The target is holo-[acyl-carrier-protein] synthase from Pleomorphochaeta sp.

Target sequence: MNKIGVDIVNIERISKLNDYAIKRLFNKVEVDKANSITNEKSRVEFLAGRFAAKEALAKALGVGFTKLIPSEIVITNLDSGQPEIKIEGKTLDAYPNLEMQVSISHDYPCAVAVVLVEDLNGKS

Starting antibody Fv, with heavy (H:) and light (L:) chains each numbered sequentially: VH: QVQLVQSGAEVKKPGASVKVSCKASGYIFGFKSIHWVRQAPGQRLEWMGWINIKKERTKYSQKFQGRVTITRDTSASTAYMELSSLRSEDTAVYYCAGPLDDDEDYEILHYWGQGTLVTVSS VL: DIQMTQSPSTLSASVGDRVTITCRASQSIFTFVAWYQQKPGKAPKLLIYDSTEKPSGVPSRFSGSGSGTEFTLTISSLQPDDFATYYCQQVFSTDPTFGQGTKVEIK

Structure prediction before any mutation:
């Protein structure tokens, strides 16, 4: 059974995150990519998209962030620029059989993400 | 065991400044950061700002920006908080606090000084 | 900035009671909440961080839960030492704010 989640985030929220929150919300891969973006507005928009995607996944699964560790939800881009979403670590241990797709868009002042998820074997 | 020991109570007049000290002991000024939090009588706790001890980088609450200065003296294992242009509503107990973990949980306030009462009256 | 609203403001209870205190954030802060206990004339004491985590030395009767905008501190069996004021704090934004407090009093 496929589940869908959507989240819209005001990009200005992301500019107000403290360093502790950034470290715990984002994977190192995401932080490193963000740090390579020289334009600050673009960097904040990039993070806002990842933030929205993690929220969208939580909504799709109907769970909170005590079982989904945000920094273990990793969004990367394929060579085409298309986003890809994966989970790792303890989050993967809790949800070992997810198949996920993500789409992200932004137009200031908002970023939006949609996540489609199927849990292939988690409900037997 | 880590201890944070603050300077004694102070009485100030409106318009003056106050400088509160916070000395770390039991570990050689071992926190990467020190936070300052105040509490007016019967009121909630208010975060004022913090300092990175090694780099002397500071961040301040928007409410106190422009009036608060946080510094340190590493040779004395001491952090300082100075609040200027004092008003009667600045009467409060001022606490210094250190993080649970300098690397992972540095926004989580685990070690607290005993507090310093600052009274502002005319 | 992010407002933290606690309920109730005051709670009367007896030794042995199960006590529940809630904290609501004005926007989602994931799990980035801490809970503190404060007794009159004393500095706050950290009880819970990251919504559910306990530092060493905090009694097992204290537990935390919640994510997003709603957070709960629970004392499973109130002890005489637990009569105090409890505060939540968001540690999500660059200006971390505290709730207004919940005073737990002897019934």
């Amino acid at each position: 059974m496929n589940k869908i989640g959507v989240d819209i985030v005001n990009i200005e929220r992301i500019s107000k995150l403290n360093d502790y929150a950034i470290k715990r919300l984002f994977n190192k891969v995401e932080v490193d990519k963000a740090n390579s973006i020289t334009n600050e507005k673009s960097r904040v928009e990039f993070l806002a998209g990842r933030f929205a995607a993690k929220e969208a996944l939580a909504k799709a699964l109907g769970v909170g962030f005590t079982k989904l560790i945000p920094s273990e939800i990793v969004i990367t881009n394929l060579d085409s620029g298309q986003p890809e979403i994966k989970i790792e670590g303890k989050t993967l241990d809790a949800y070992p059989n997810l198949e996920m797709q993500v789409s992200i868009s932004h137009d200031y002042p908002c970023a939006v993400a949609v996540v489609l998820v199927e849990d292939l074997n988690g409900k037997s | 065991q880590v201890q944070l020991v603050q300077s004694g109570a102070e009485v100030k007049k409106p318009g003056a400044s106050v400088k509160v000290s916070c000395k770390a002991s039991g570990y050689i000024f071992g926190f990467k950061s020190i936070h300052w939090v105040r509490q007016a009588p019967g009121q909630r706790l208010e975060w004022m700002g913090w300092i990175n001890i090694k780099k002397e980088r500071t961040k301040y609450s928007q409410k106190f920006q422009g009036r608060v200065t946080i510094t340190r003296d590493t040779s004395a294992s001491t952090a300082y908080m100075e609040l200027s242009s004092l008003r009667s509503e600045d009467t409060a107990v001022y606490y210094c606090a250190g993080p649970l973990d300098d690397d992972e949980d540095y926004e989580i306030l685990h070690y607290w000084g005993q507090g310093t009462l600052v009274t502002v009256s005319s | 900035d992010i407002q933290m609203t606690q309920s109730p403001s005051t709670l009367s209870a007896s030794v042995g009671d199960r006590v529940t205190i809630t904290c609501r954030a004005s926007q989602s802060i994931f799990t980035f909440v801490a809970w503190y206990q404060q007794k009159p004339g004393k500095a706050p004491k950290l009880l819970i961080y990251d919504s559910t985590e306990k530092p060493s030395g905090v009694p097992s009767r204290f537990s935390g839960s919640g994510s997003g905008t709603e957070f709960t501190l629970t004392i499973s069996s109130l002890q005489p030492d637990d009569f105090a004021t409890y505060y939540c704090q968001q540690v999500f934004s660059t200006d971390p704010t505290f709730g207004q407090g919940t005073k737990v009093e002897i019934k």

Every structure and effect described here comes from computational prediction, and none has been measured.

The first mutant changes T to K at position L:31, in CDR-L1. What this edit produces is weaker predicted binding. The threonine rests against target F65, whereas the lysine finds no lasting partner, and the salt bridge from H:E104 to target K23 disappears too. A long, charged side chain is probably a poor substitute for a compact one beside an aromatic ring. The starting design remains the incumbent, the best design so far.

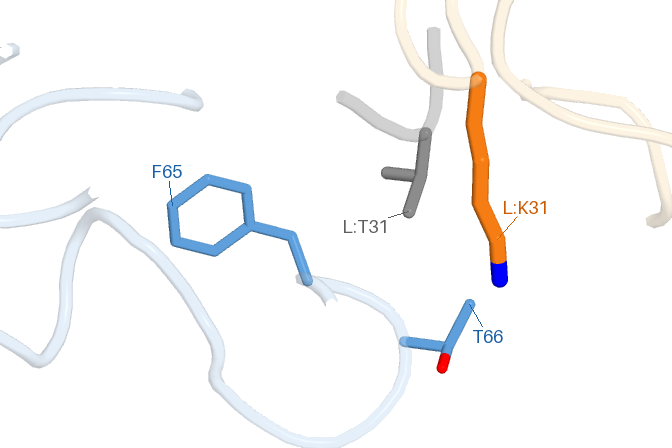
T to K at position L:31 beside target F65 and T66, with the old side chain gray, the new one orange and target residues blue. The close-ups each come from a single predicted structure, whose polar contacts are dashed; the discussion ignores those that don't recur across predictions.

Changing E to L at position H:107, in CDR-H3, weakens modelled binding. The glutamate lies against target N18 and Y20, but the leucine only grazes N18. Nearby, H:D103 and H:E104 lose their polar links to target K23 and R24. Leucine is more hydrophobic, yet that seems to be of little use when it fails to reach the tyrosine ring. The edit is dropped.

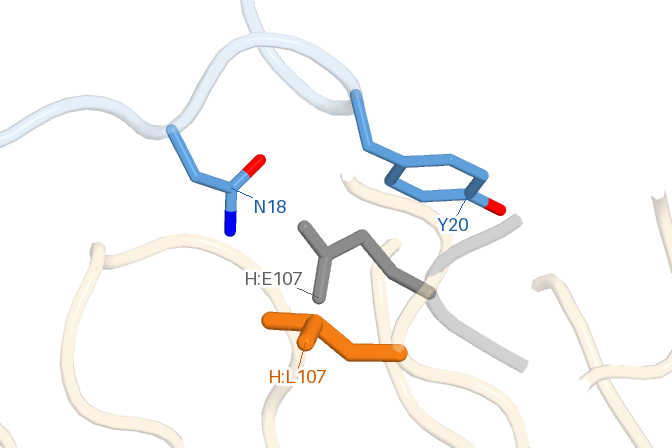
E to L at position H:107, with target N18 and Y20.

All told, the mutant with I to F at position H:108 is predicted to bind the target more weakly. Either side chain touches target Y20, so the visible difference lies elsewhere in CDR-H3. H:D103 and H:D105 form salt bridges with target K23, while H:E104 and H:D105 let go of target R24. The bulkier ring may shift the loop unfavorably, and the incumbent keeps its isoleucine.

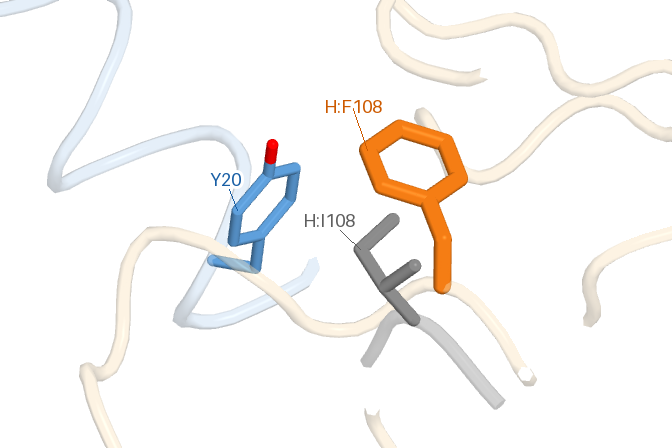
I to F at position H:108, with target Y20.

What F to L at position L:32 produces is tighter predicted binding. In this CDR-L1 site, both side chains sit against the helical target residues Y20, A21, R24 and L25. Elsewhere, H:R57 gains a salt bridge with target D19, but H:D105 comes near that same negative charge and loses target R24, and CDR-H3 gives up backbone hydrogen bonds. These mixed changes do not settle the cause, though leucine may simply fit the helix surface better. This mutant becomes the incumbent.

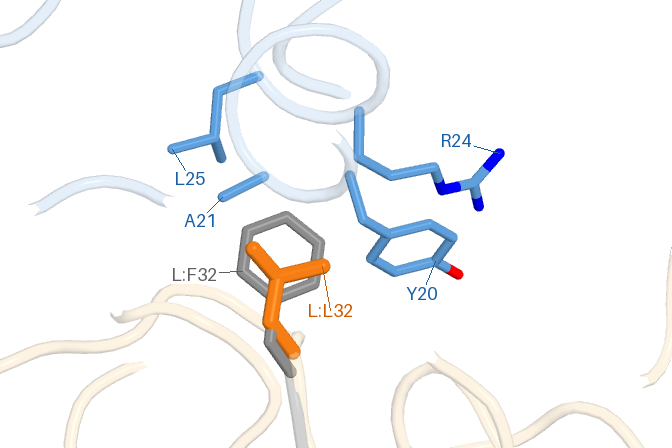
F to L at position L:32, with target Y20, A21, R24 and L25.

In CDR-L3, S to H at position L:93 weakens computed binding. The backbone hydrogen bond to target N18 survives, and the histidine adds contact with target K16. However, the framework residue L:S67 loses its hydrogen bond and packing with target F65. A larger side chain here may nudge the light chain out of place, so serine stays.

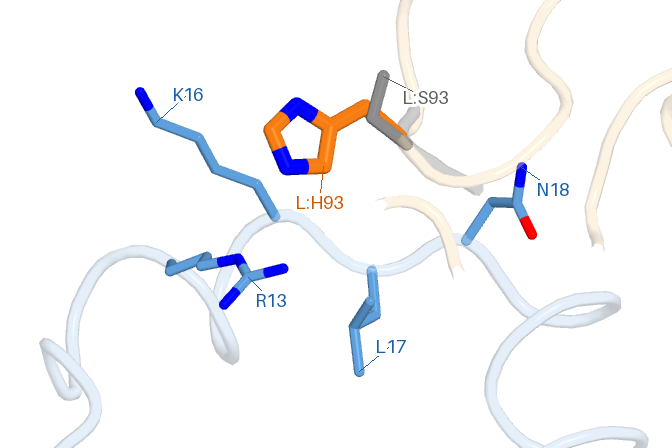
S to H at position L:93, with target R13, K16, L17 and N18.

Overall, the mutant with Y to I at position H:106 is expected to bind about as well as the incumbent. Both residues lean on target Y20, and relief of the like-charge approach between H:D105 and target D19 brings no clear benefit. This CDR-H3 position apparently does not need an aromatic ring. The edit is not carried forward.

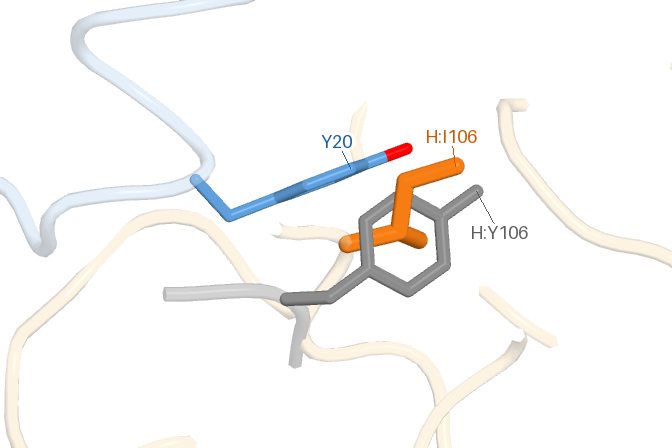
Y to I at position H:106, with target Y20.

What E to W at position H:107 yields in the model is tighter binding. Tryptophan keeps the glutamate's contacts with target N18 and Y20, and L:D50 in CDR-L2 now also presses against Y20. The broad indole plausibly covers this patch more fully. Since leucine lost Y20 and fared worse, reach and shape seem to matter more than hydrophobicity alone. The tryptophan joins L:L32 in the incumbent.

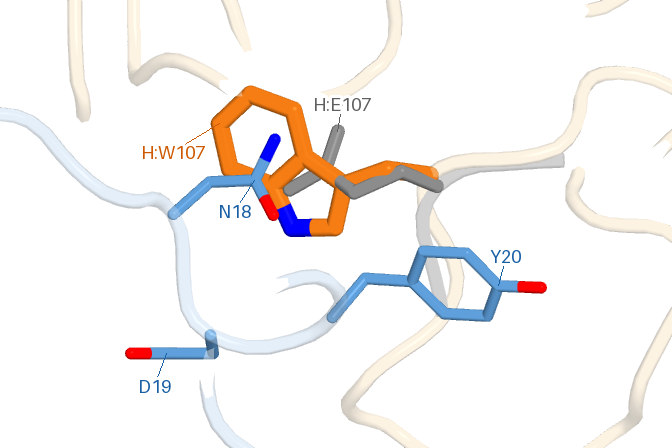
E to W at position H:107, with target N18, D19 and Y20.

Changing S to F at position L:93 is predicted to weaken binding. The ring spreads over target R13, K16 and L17 while the backbone still bonds to N18, and neighboring L:F92 also reaches R13. Against that, L:D50 loses its packing with target Y20. As with histidine, added local contact comes with a loss farther away, which suggests that bulk here disturbs how the antibody sits. The incumbent stands.

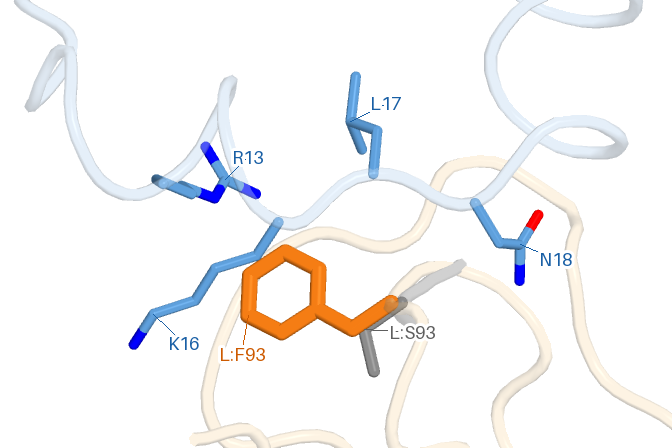
S to F at position L:93, with target R13, K16, L17 and N18.

On balance, the mutant with F to A at position L:92 shows about the same modelled binding. Alanine gives up the ring's contacts with target L17, L25 and F51, and L:D50 no longer packs against target Y20, but the main-chain hydrogen bond between L:92 and target N18 remains. The backbone may therefore matter more than the ring at this CDR-L3 position. The incumbent is unchanged.

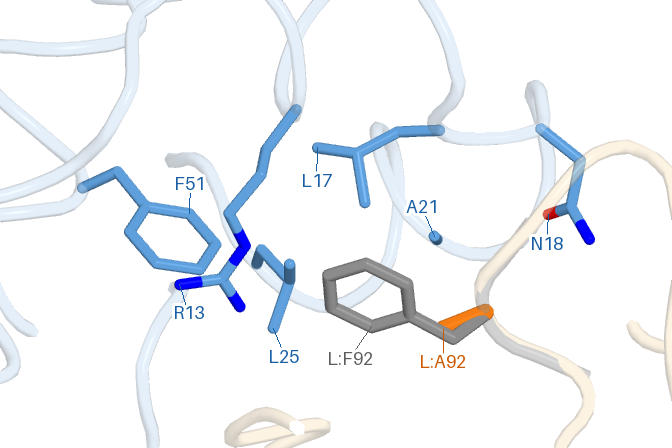
F to A at position L:92, with target R13, L17, N18, A21, L25 and F51.

The next mutant pairs D to E at position H:103 with F to L at position L:92. What the pair produces is tighter predicted binding. At H:103, a salt bridge with target K23 gives way to a backbone hydrogen bond. The leucine keeps target L17, trades L25 and F51 for A21, and adds backbone hydrogen bonding to N18. H:D105 also settles against target Y20. A smaller hydrophobic residue may let CDR-L3 sit closer, but neither edit is tested alone, so neither can claim the gain. Both enter the incumbent.

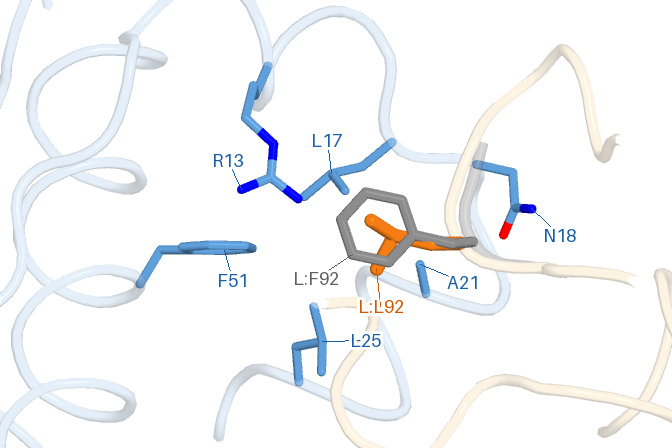
F to L at position L:92, with target R13, L17, N18, A21, L25 and F51.

Made in this new background, S to F at position L:93 again weakens computed binding. Phenylalanine keeps the serine's backbone bond to target N18 and once more touches R13, K16 and L17, while this time L:D50 loses its hydrogen bond to target Y20. Shrinking the neighbor at L:92 does not appear to make the ring any more welcome, and serine is retained.

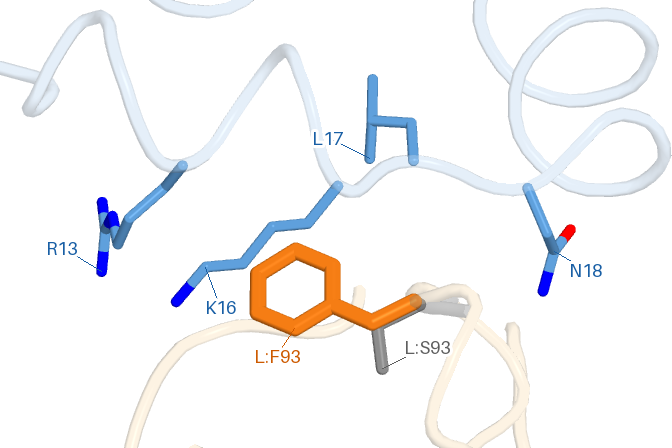
S to F at position L:93, shown among target R13, K16, L17 and N18.

Another mutant combines W to M at position H:107 with F to L at position L:30. All told, it is predicted to bind more weakly. Methionine holds target Y20 but loses N18. In CDR-L1, leucine retains target L25, F51 and F65 but no longer reaches E55 or P70. H:Y106 also replaces H:D105 against Y20. Each smaller side chain covers less of the target, so either could be responsible. Neither edit is kept.

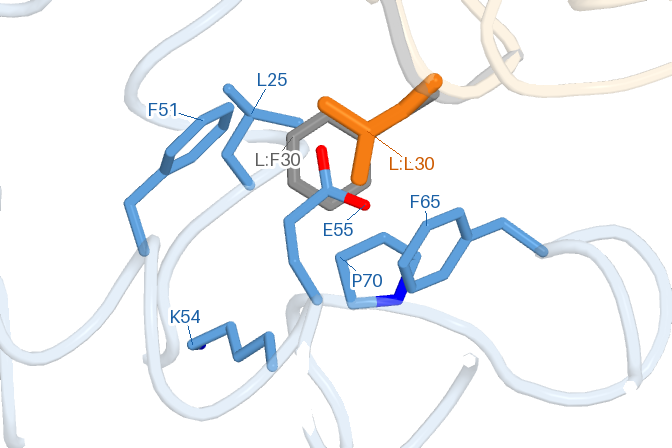
F to L at position L:30, with target L25, F51, K54, E55, F65 and P70.

What F to Y at position L:30 and L to F at position L:92 together produce is weaker modelled binding. Tyrosine keeps target L25, F65 and P70, but leaves F51 and E55 and meets R24. The restored phenylalanine exchanges target A21 for L25 and loses some backbone bonding to N18. Along CDR-L1, L:S28, L:T31 and L:L32 lose their respective contacts with target E55, F65 and L25. The hydroxyl may be awkward in a mostly nonpolar pocket, although the reversion could also contribute. The incumbent is kept.

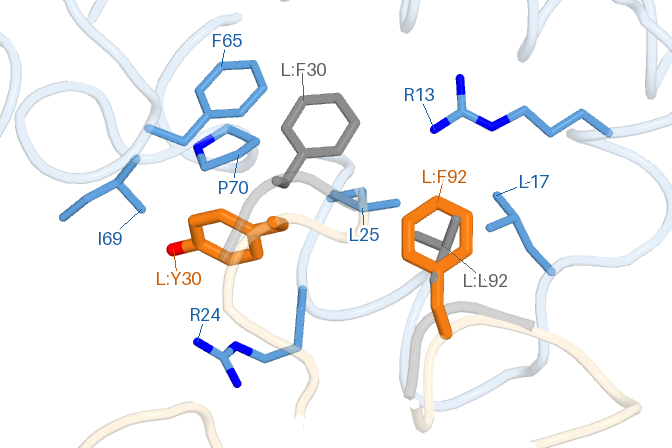
F to Y at position L:30 and L to F at position L:92, with target R13, L17, R24, L25, F65, I69 and P70.

Taken as a whole, the mutant with W to N at position H:107 and F to W at position L:30 is expected to bind far more weakly. Asparagine loses target Y20 and scarcely reaches N18, although H:Y106 picks up contact with Y20. The tryptophan at L:30 keeps all the phenylalanine's partners and adds target K54. The loss at H:107 recalls the leucine mutant there, but crowding at L:30 cannot be excluded. Both edits are discarded.

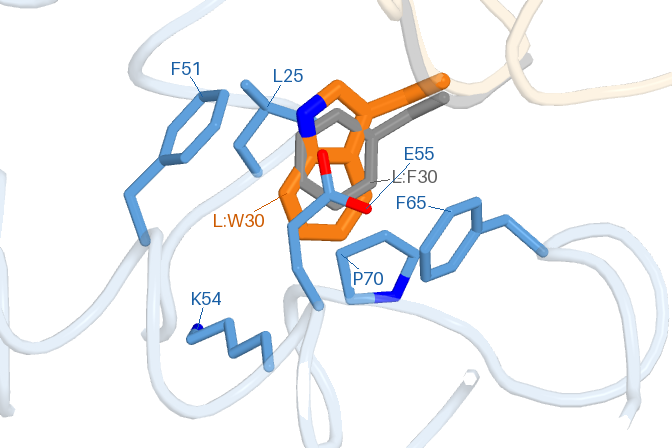
F to W at position L:30, with target L25, F51, K54, E55, F65 and P70.

In CDR-L3, T to I at position L:94 has essentially no effect on predicted binding. Both beta-branched residues touch target N18 and make a main-chain hydrogen bond with target K16. Isoleucine adds packing against K16 to no evident advantage, perhaps because the shared contacts do most of the work. Threonine stays.

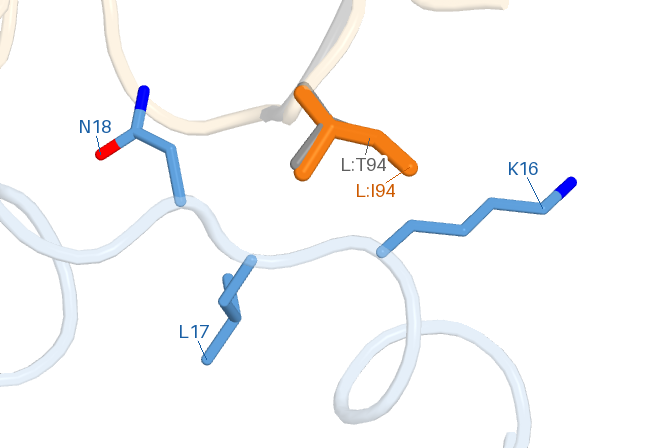
T to I at position L:94, with target K16, L17 and N18.

The best design overall carries F to L at position L:32, F to L at position L:92, D to E at position H:103 and E to W at position H:107. Its predicted binding is far stronger than that of the starting design, and its interface is modelled with confidence.

Final sequence: VH: QVQLVQSGAEVKKPGASVKVSCKASGYIFGFKSIHWVRQAPGQRLEWMGWINIKKERTKYSQKFQGRVTITRDTSASTAYMELSSLRSEDTAVYYCAGPLDDEEDYWILHYWGQGTLVTVSS VL: DIQMTQSPSTLSASVGDRVTITCRASQSIFTLVAWYQQKPGKAPKLLIYDSTEKPSGVPSRFSGSGSGTEFTLTISSLQPDDFATYYCQQVLSTDPTFGQGTKVEIK

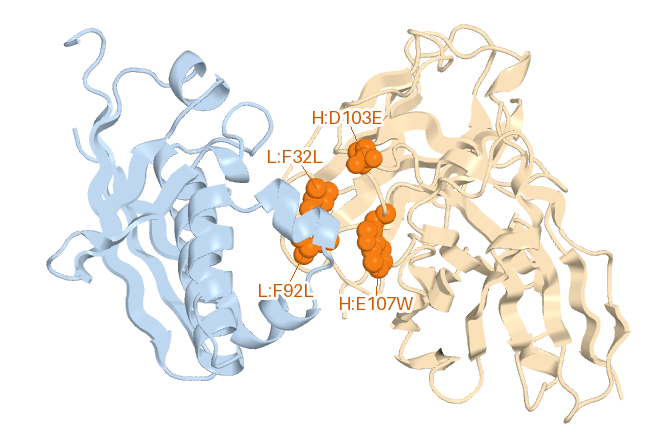
The whole final complex, with the target pale blue, the binder pale orange and side chains that differ from the start as orange spheres.

The predictions favor a binder that surrounds target Y20 and fills the neighboring hydrophobic pocket. Around Y20, they prefer tryptophan at H:107, which also covers target N18, and aliphatic residues over phenylalanine at H:108 and L:32. L:D50 adds a hydrogen bond to Y20 and a salt bridge with target R24. In the pocket formed by target L25, F51, F65 and P70, phenylalanine at L:30 is the best-supported choice, although its alternatives appear only in paired edits. Beside it, a compact threonine at L:31 and the framework serine L:S67 hold F65, while L:Q27 and L:S28 bond to target R13.

Positions L:91 to L:94 grip target K16 and N18 largely through their backbone. Here the predictions favor a small serine at L:93 and leucine at L:92, the latter in company with glutamate at H:103. Isoleucine is tolerated at H:106 and L:94 without gain. The things to avoid are lysine at L:31, rings at L:93, and side chains at H:107 that cannot span target N18 and Y20. A larger residue that touches more of this target is not, for that reason alone, predicted to bind it better.